Interviewer: The target is the cation tolerance protein CutA from unclassified Theionarchaea: MTCGSKEEADTIAKTLLEHRLIACANIFPVSSVYIWKGTVEESQEYSAFMKTEKGKVTSVIEEVKRLHSYEVPDIVEIPLGEGFEPFFQWISEVVQ

The starting nanobody, numbered sequentially along its chain, is: QVQLVETGGGLVQAGGSLRLSCAASGSISSLKLVGWFRQAPGKEREFVATIILKIGVTYYADSVKGRFTISRDNGKNMVYLQMHSLKPEDTAIYYCAAAHGAPRPGHIEYDYWGQGTQVTVSS

Modelled complex:
């Protein structure tokens, strides 16, 4: 998920945490480069990695769509492979 | 469609305060953003403030930070601009504008505009 400001990213992530839709979010600044009306533009944005379980993904997408200022926000799932099992267990416990 | 009506403009002395109101009506459920813009005579319209309706996150032009506060009342479909410490350079027609969302980062194209309300700050 990417937002135009840190405040937007923080507020959306905290709302998802309060609703138990995610276990945590990692928020970091990014430099975005894109085409706008035929020209290459650059802006500073904030991205978030949000950790949750597969059963929550649709609810996360719907809630971010509702809260986000962008008409078409970049909400994508990244399926995980193998990982540290106690961390996965913690995620599952938090989002219950 | 969406209709926006501004109220609360008027004449005020420098250092004074005013509160502008924007009433939204029509098909408003899909609006994501409401903002205030102003236009002084002979100048281009400039951004003042905006609010993300669902989460209450606000953005301000540097020239008004610390003096102006944008807020909303979801139950009344109202957005407010509270102005303090007004200066003669704040004299302008103030417009309320609304959008269904930003098409890209930093690019908010406002779809609906009010008629404007005059704010005049005397020295």
């Amino acid at each position: 998920m990417t937002c135009g400001s840190k405040e937007e990213a923080d507020t959306i992530a905290k709302t998802l945490l309060e609703h138990r839709l995610i276990a945590c979010a990692n928020i970091f600044p990014v430099s975005s480069v894109y085409i706008w009306k035929g020209t290459v533009e650059e802006s500073q944005e904030y991205s978030a990695f949000m950790k949750t379980e597969k059963g929550k993904v649709t609810s996360v997408i719907e809630e971010v769509k509702r809260l986000h200022s962008y008409e078409v926000p970049d909400i994508v799932e990244i399926p995980l492979g193998e990982g540290f099992e106690p961390f996965f267990q913690w995620i599952s416990e938090v989002v219950q | 469609q969406v209709q926006l009506v501004e109220t609360g403009g008027g004449l005020v002395q420098a250092g004074g305060s005013l509160r502008l109101s924007c009433a939204a009506s029509g098909s408003i459920s899909s609006l994501k953003l409401v903002g205030w813009f102003r236009q002084a005579p002979g100048k281009e319209r400039e951004f003042v403030a905006t609010i993300i309706l669902k989460i209450g996150v606000t953005y301000y032009a540097d020239s008004v930070k610390g003096r102006f506060t944008i807020s909303r009342d979801n139950g009344k479909n109202m957005v407010y601009l509270q102005m303090h410490s007004l200066k003669p350079e704040d004299t302008a027609i103030y417009y309320c504008a609304a959008a269904h969302g930003a098409p890209r980062p930093g690019h908010i194209e406002y779809d609906y505009w009010g008629q404007g309300t005059q704010v005049t700050v005397s020295s």

Designer: However plausible they look, all the structures and binding outcomes here are computed, not measured.

Interviewer: I55M changes the nanobody's Ile55 in CDR2, which rests against the target's Glu8, Thr11 and Leu67. Do the predictions prefer it to the starting design?

Designer: No, the start is predicted to bind better. The variant cannot be placed reliably, so I can only infer that branched isoleucine fits this helical surface better than flexible methionine.

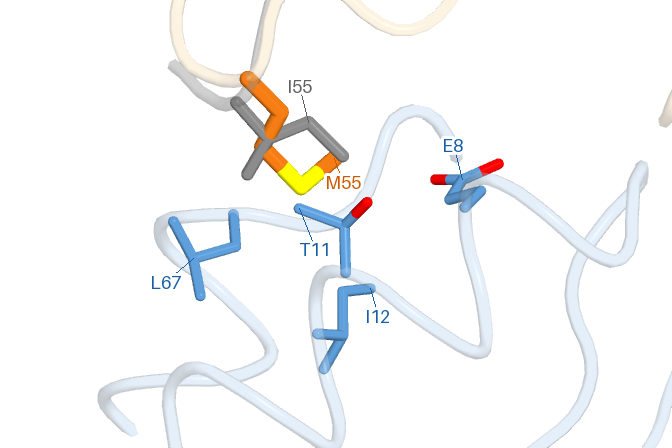
I55M near the target's Glu8, Thr11 and Leu67, with the old side chain gray, the new orange and target residues blue. These views use one predicted model apiece and draw its polar contacts as dashes; the discussion ignores those that don't recur across predictions.

Interviewer: Take V57P+A102L+P103T. Val57 in CDR2 touches the target's Glu7 and Glu8. In CDR3, Ala102 forms backbone hydrogen bonds with the target's Ser69 and Glu71, and Pro103 meets its Trp36. Is predicted binding stronger or weaker?

Designer: Weaker. No dependable complex emerges, and no single substitution can be blamed.

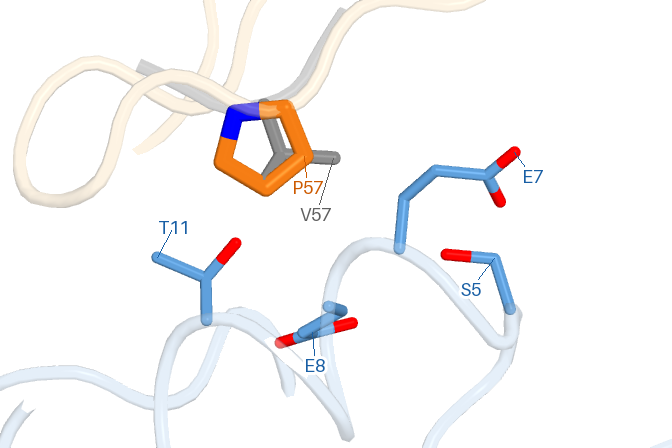
V57P near the target's Glu7 and Glu8.

Interviewer: P103F changes only that proline beside the target's Trp36. Does it retain less predicted affinity than the start?

Designer: No, it holds more and becomes the best design so far. Phe103 reaches both Tyr34 and Trp36 on the target, probably because its broad ring covers more of this aromatic patch.

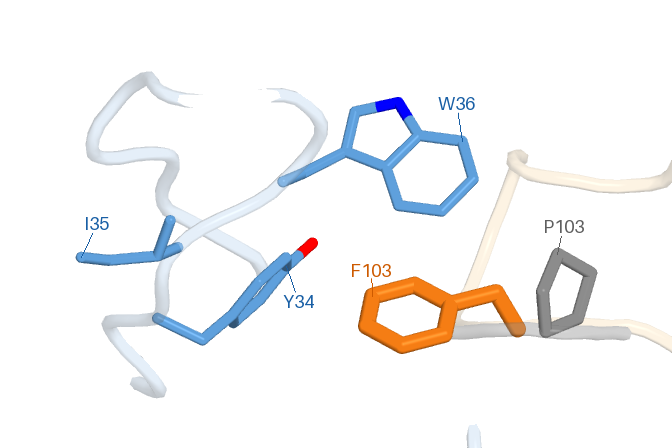
P103F near the target's Tyr34 and Trp36.

Interviewer: G106E replaces a CDR3 glycine with no lasting target contact. Is it modelled as a stronger or weaker binder than the best design so far?

Designer: Weaker. Glu106 hydrogen-bonds to the target's Tyr34 but sits near its Glu41, and the nanobody's Pro105 leaves the target's Glu45. Repulsion between acids may outweigh the new bond.

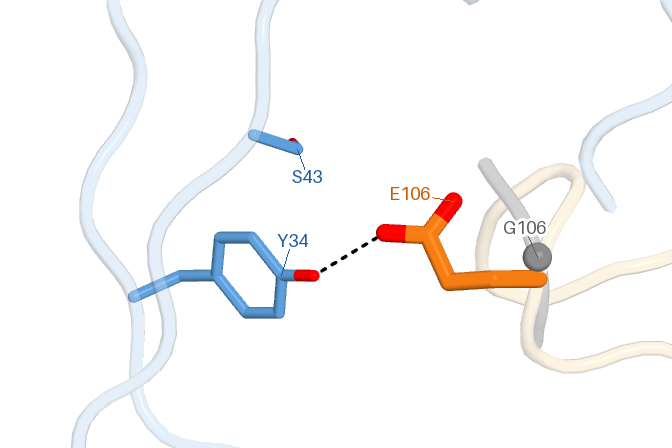
G106E near the target's Tyr34 and Ser43.

Interviewer: F103V replaces the ring lying against the target's Tyr34 and Trp36. Would it be preferred?

Designer: No, phenylalanine is predicted to bind better. Val103 reaches only Trp36, and the nanobody's Arg104 loses the target's Tyr70 and its salt bridge to Glu45. Like proline, valine seems too small to span the patch.

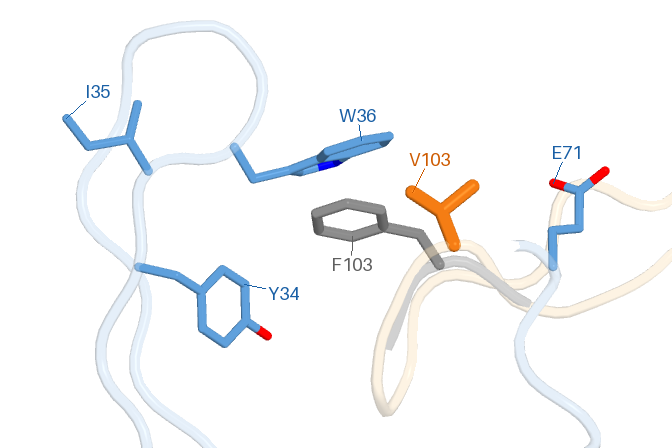
F103V near the target's Tyr34 and Trp36.

Interviewer: Consider I52N+P105V+I108D. Ile52 in CDR2 touches the target's Glu8 and Ser69. In CDR3, Pro105 meets the target's Gly4, Glu45 and Tyr70, while Ile108 has no regular partner. Stronger or weaker?

Designer: Stronger in the prediction, so all three are carried forward alongside Phe103. Asn52 hydrogen-bonds to the target's Ser69 and Leu67 backbone, Val105 only grazes the target, and Asp108 has no settled contact. The nanobody's Leu33 now reaches Ser69, though its His107 loses the target's Tyr34. The new bonds may help, but credit belongs to the set.

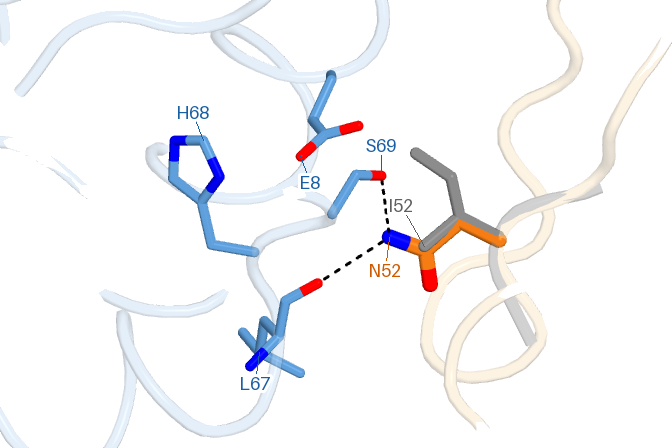
I52N near the target's Leu67 and Ser69.

Interviewer: V57N puts an amide where valine meets the target's Glu7 and Glu8. Does it retain less affinity in the model?

Designer: Yes, far less. Asn57 adds hydrogen bonds to the target's Thr11 and Glu7 backbone, but the nanobody's Lys32 loses its bond to the target's Tyr70 backbone, and Lys54 leaves the target's Leu67. The local gain apparently unsettles the wider fit.

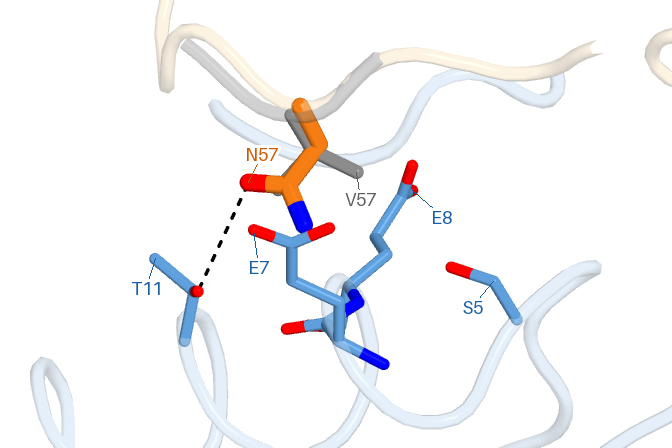
V57N near the target's Glu7, Glu8 and Thr11.

Interviewer: G101K changes a CDR3 glycine that brushes the target's Ser69, Tyr70 and Glu71. Is it a stronger or weaker predicted binder?

Designer: Much weaker, with no trustworthy placement. Lysine might seem to suit Glu71, but there may be no room for it.

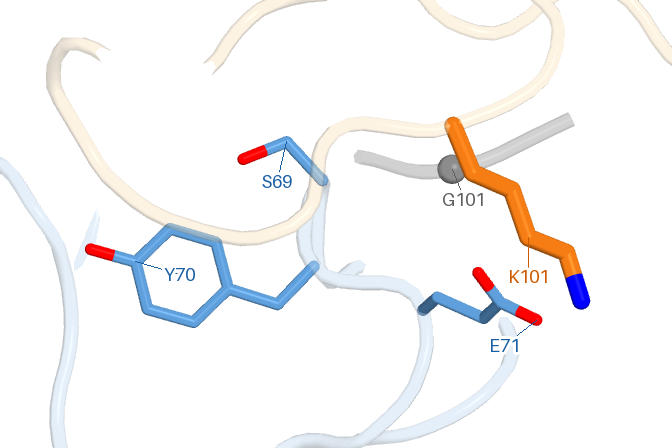
G101K near the target's Ser69, Tyr70 and Glu71.

Interviewer: L33I alters the CDR1 leucine against the target's Ser69. Would it be favored over the best design so far?

Designer: No, leucine is expected to bind better. Ile33 hardly reaches Ser69, and the nanobody's Asn52 loses its bond to that serine. Branching nearer the backbone probably spoils the fit.

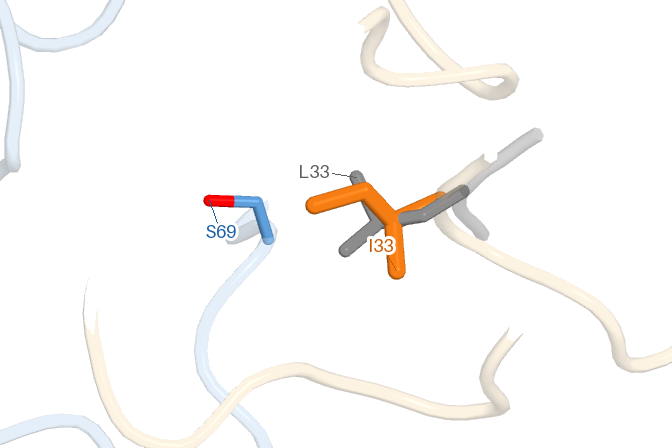
L33I near the target's Ser69.

Interviewer: N52R replaces the asparagine bonded to the target's Ser69 and Leu67 backbone. Which word fits its predicted binding, stronger or weaker?

Designer: Weaker, by a wide margin. Arg52 touches Ser69 but makes neither bond, and the nanobody's Lys32, Leu33 and Val57 lose contacts, although Val105 gains some. Arginine is probably too long here.

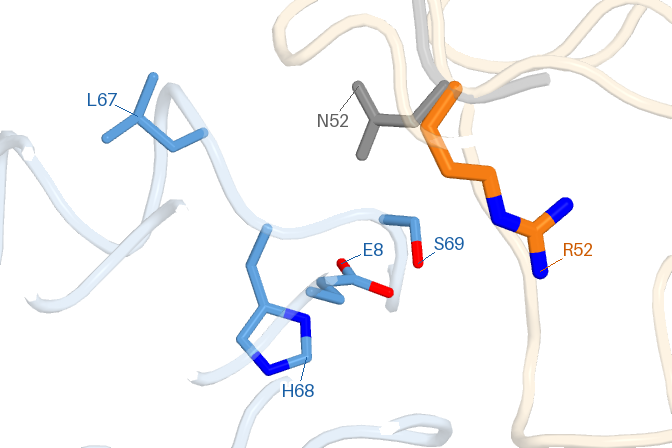
N52R near the target's Leu67 and Ser69.

Interviewer: In V57T+G101R+E109Q, Val57 starts against the target's Glu7 and Glu8, and Gly101 skims its Ser69 to Glu71. Glu109 in CDR3 touches the target's Trp36 and forms a salt bridge with Lys37. Is less affinity retained?

Designer: Yes, far less is predicted, and the binding arrangement is uncertain. Arginine may crowd position 101 and glutamine cannot form the salt bridge, but these effects are not separated.

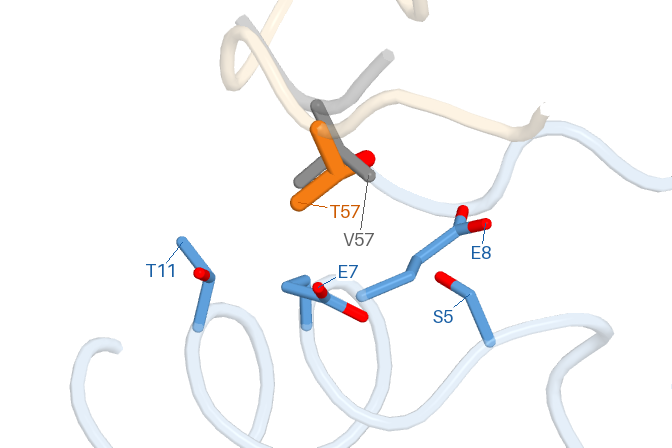
V57T near the target's Glu7 and Glu8.

Interviewer: N52S shortens the side chain that bonds to the target's Leu67 and Ser69. A stronger or weaker binder?

Designer: Far weaker, as modelled. Ser52 just grazes Leu67 and makes neither bond. Polarity alone seems insufficient without asparagine's reach.

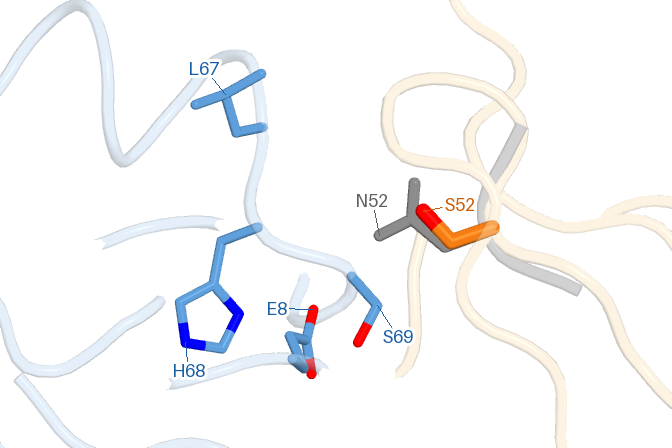
N52S near the target's Leu67 and Ser69.

Interviewer: V57E swaps the valine on the target's Glu7 and Glu8 for an acid. Would it be preferred?

Designer: No, valine is predicted to bind far better. The variant has no reliable placement, though repulsion from those glutamates is a plausible cause.

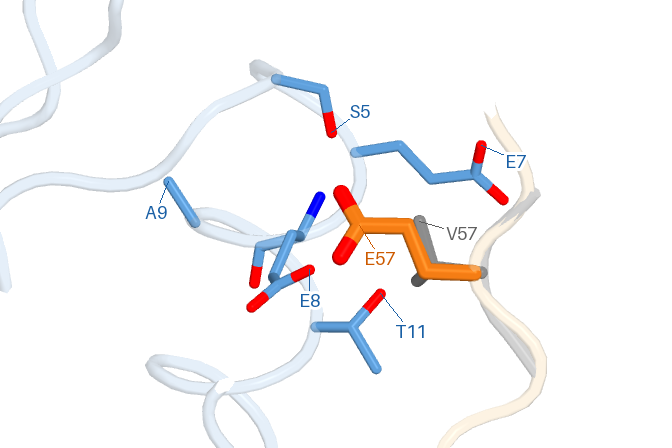
V57E, laid onto the earlier design's pose, near the target's Glu7 and Glu8.

Interviewer: E109Y replaces the glutamate that touches the target's Trp36 and pairs with Lys37. Is computed binding stronger or weaker?

Designer: Much weaker. Tyr109 touches both and hydrogen-bonds to Lys37, but the salt bridge disappears, as do the nanobody's bonds from Asn52 to Ser69 and Tyr59 to Ser5. A neutral ring seems a poor replacement for the charge.

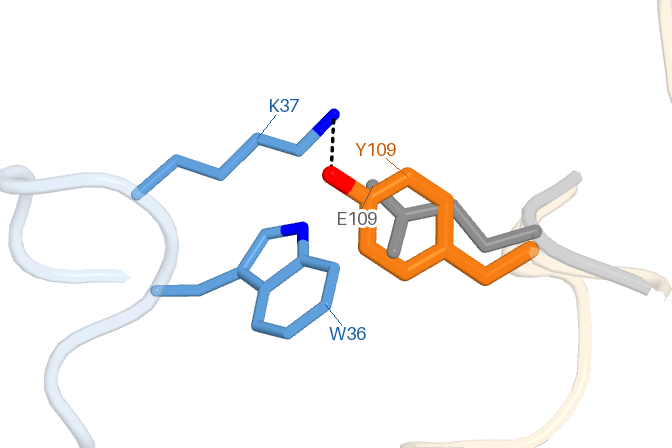
E109Y near the target's Trp36 and Lys37.

Interviewer: V57H puts a ring where valine meets the target's Glu7 and Glu8. Does it retain less predicted affinity?

Designer: Yes, far less, and no convincing complex forms. Histidine may be too bulky and polar against this helix.

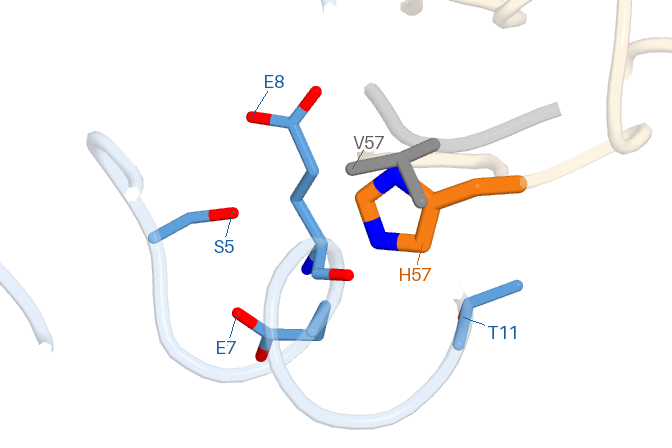
V57H near the target's Glu7 and Glu8.

Interviewer: E109D shortens the acid beside the target's Trp36 and Lys37. Is it a stronger or weaker binder?

Designer: Stronger in the prediction, making it the best design so far. Asp109 keeps Trp36, while the nanobody's Asp108 takes over the Lys37 salt bridge. That division of labor may explain the gain, despite Asp109 lying near the target's acidic Glu71.

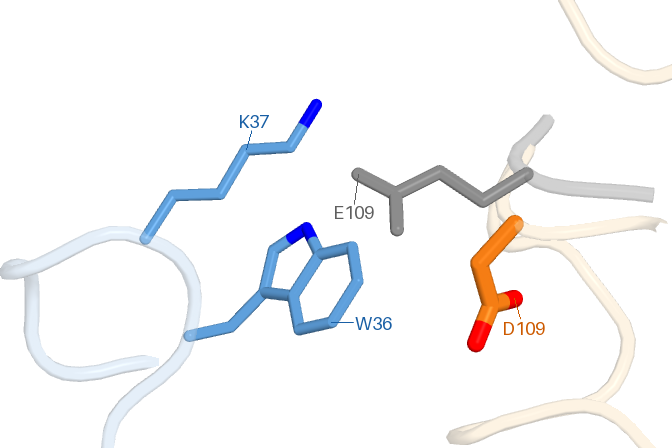
E109D near the target's Trp36 and Lys37.

Interviewer: V57T alone exchanges a methyl for a hydroxyl against the target's Glu7 and Glu8. Would it be preferred?

Designer: No, valine is expected to bind better. Thr57 keeps both contacts and new hydrogen bonds appear nearby, but the nanobody's Lys32 loses the target's His68 and Tyr70. Keeping valine's shape may limit the cost of added polarity.

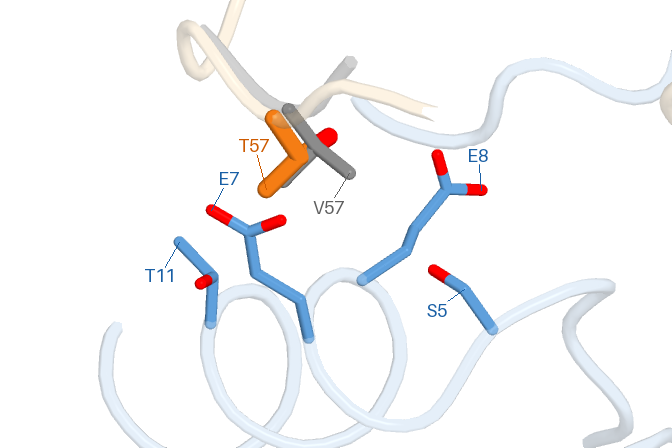
V57T near the target's Glu7 and Glu8.

Interviewer: D109P replaces the aspartate touching the target's Trp36 near Glu71. Stronger or weaker?

Designer: Predicted binding is far weaker. Pro109 makes no lasting contact, and the nanobody's Asp108 loses its salt bridge to Lys37. Proline's constrained backbone probably reshapes the loop.

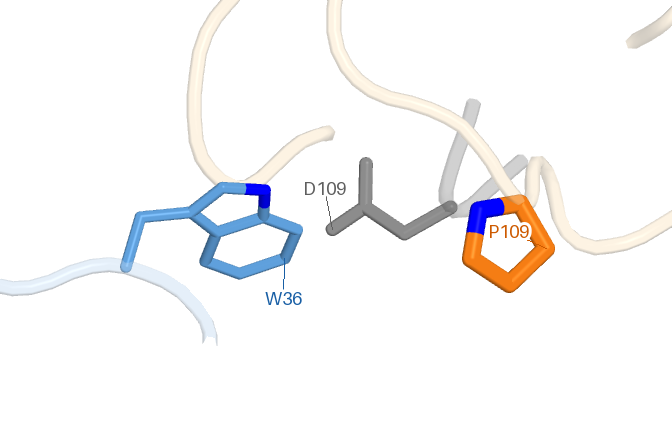
D109P near the target's Trp36.

Interviewer: H107W enlarges the CDR3 histidine that lies against the target's Trp36 and hydrogen-bonds to Glu41. Does it retain less affinity?

Designer: Yes, less is predicted. Trp107 gives up both and meets the target's Ser69 instead. The nanobody's Asp109 gains a salt bridge to Lys37 but leaves Trp36. The larger ring apparently cannot fit histidine's site.

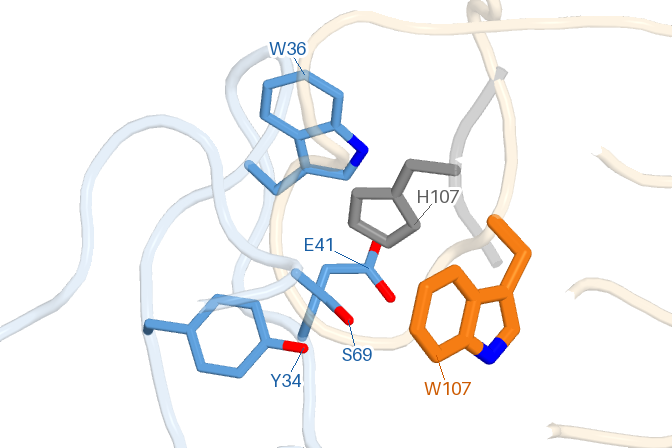
H107W near the target's Trp36, Glu41 and Ser69.

Interviewer: Which design is best overall?

Designer: It carries I52N+P103F+P105V+I108D+E109D and is predicted to bind far better than the start, with a confidently modelled interface: QVQLVETGGGLVQAGGSLRLSCAASGSISSLKLVGWFRQAPGKEREFVATINLKIGVTYYADSVKGRFTISRDNGKNMVYLQMHSLKPEDTAIYYCAAAHGAFRVGHDDYDYWGQGTQVTVSS

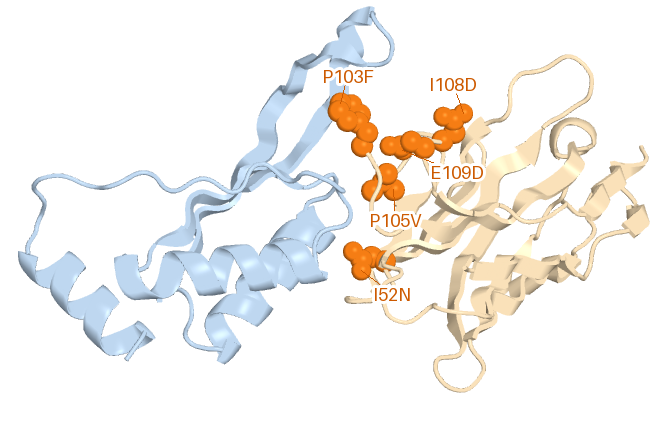
The final complex, with the target pale blue, the nanobody pale orange and side chains differing from the start as orange spheres.

Interviewer: What does this target want from a binder?

Designer: Around the target's loop from His68 to Glu71, the predictions favor close hydrogen bonding from the nanobody's Lys32, Asn52 and Ala102 backbone, with Leu33 against Ser69 and glycine kept at 101. Against the target's helices, they favor branched, nonpolar Ile55 and Val57, with Tyr59 bonding to the target's Ser5 and Glu8.

In CDR3, they favor aromatic Phe103 across the target's Tyr34 and Trp36, Arg104 paired with its Glu45, and His107 bonded to its Glu41. Short acids suit 108 and 109, meeting the target's Lys37 and Trp36 respectively.

They disfavor polar or bulky residues at 57, arginine or serine at 52, a long side chain at 101, glutamate at 106, tryptophan at 107, and tyrosine or proline at 109. An extra hydrogen bond does not ensure better predicted binding when established contacts are lost.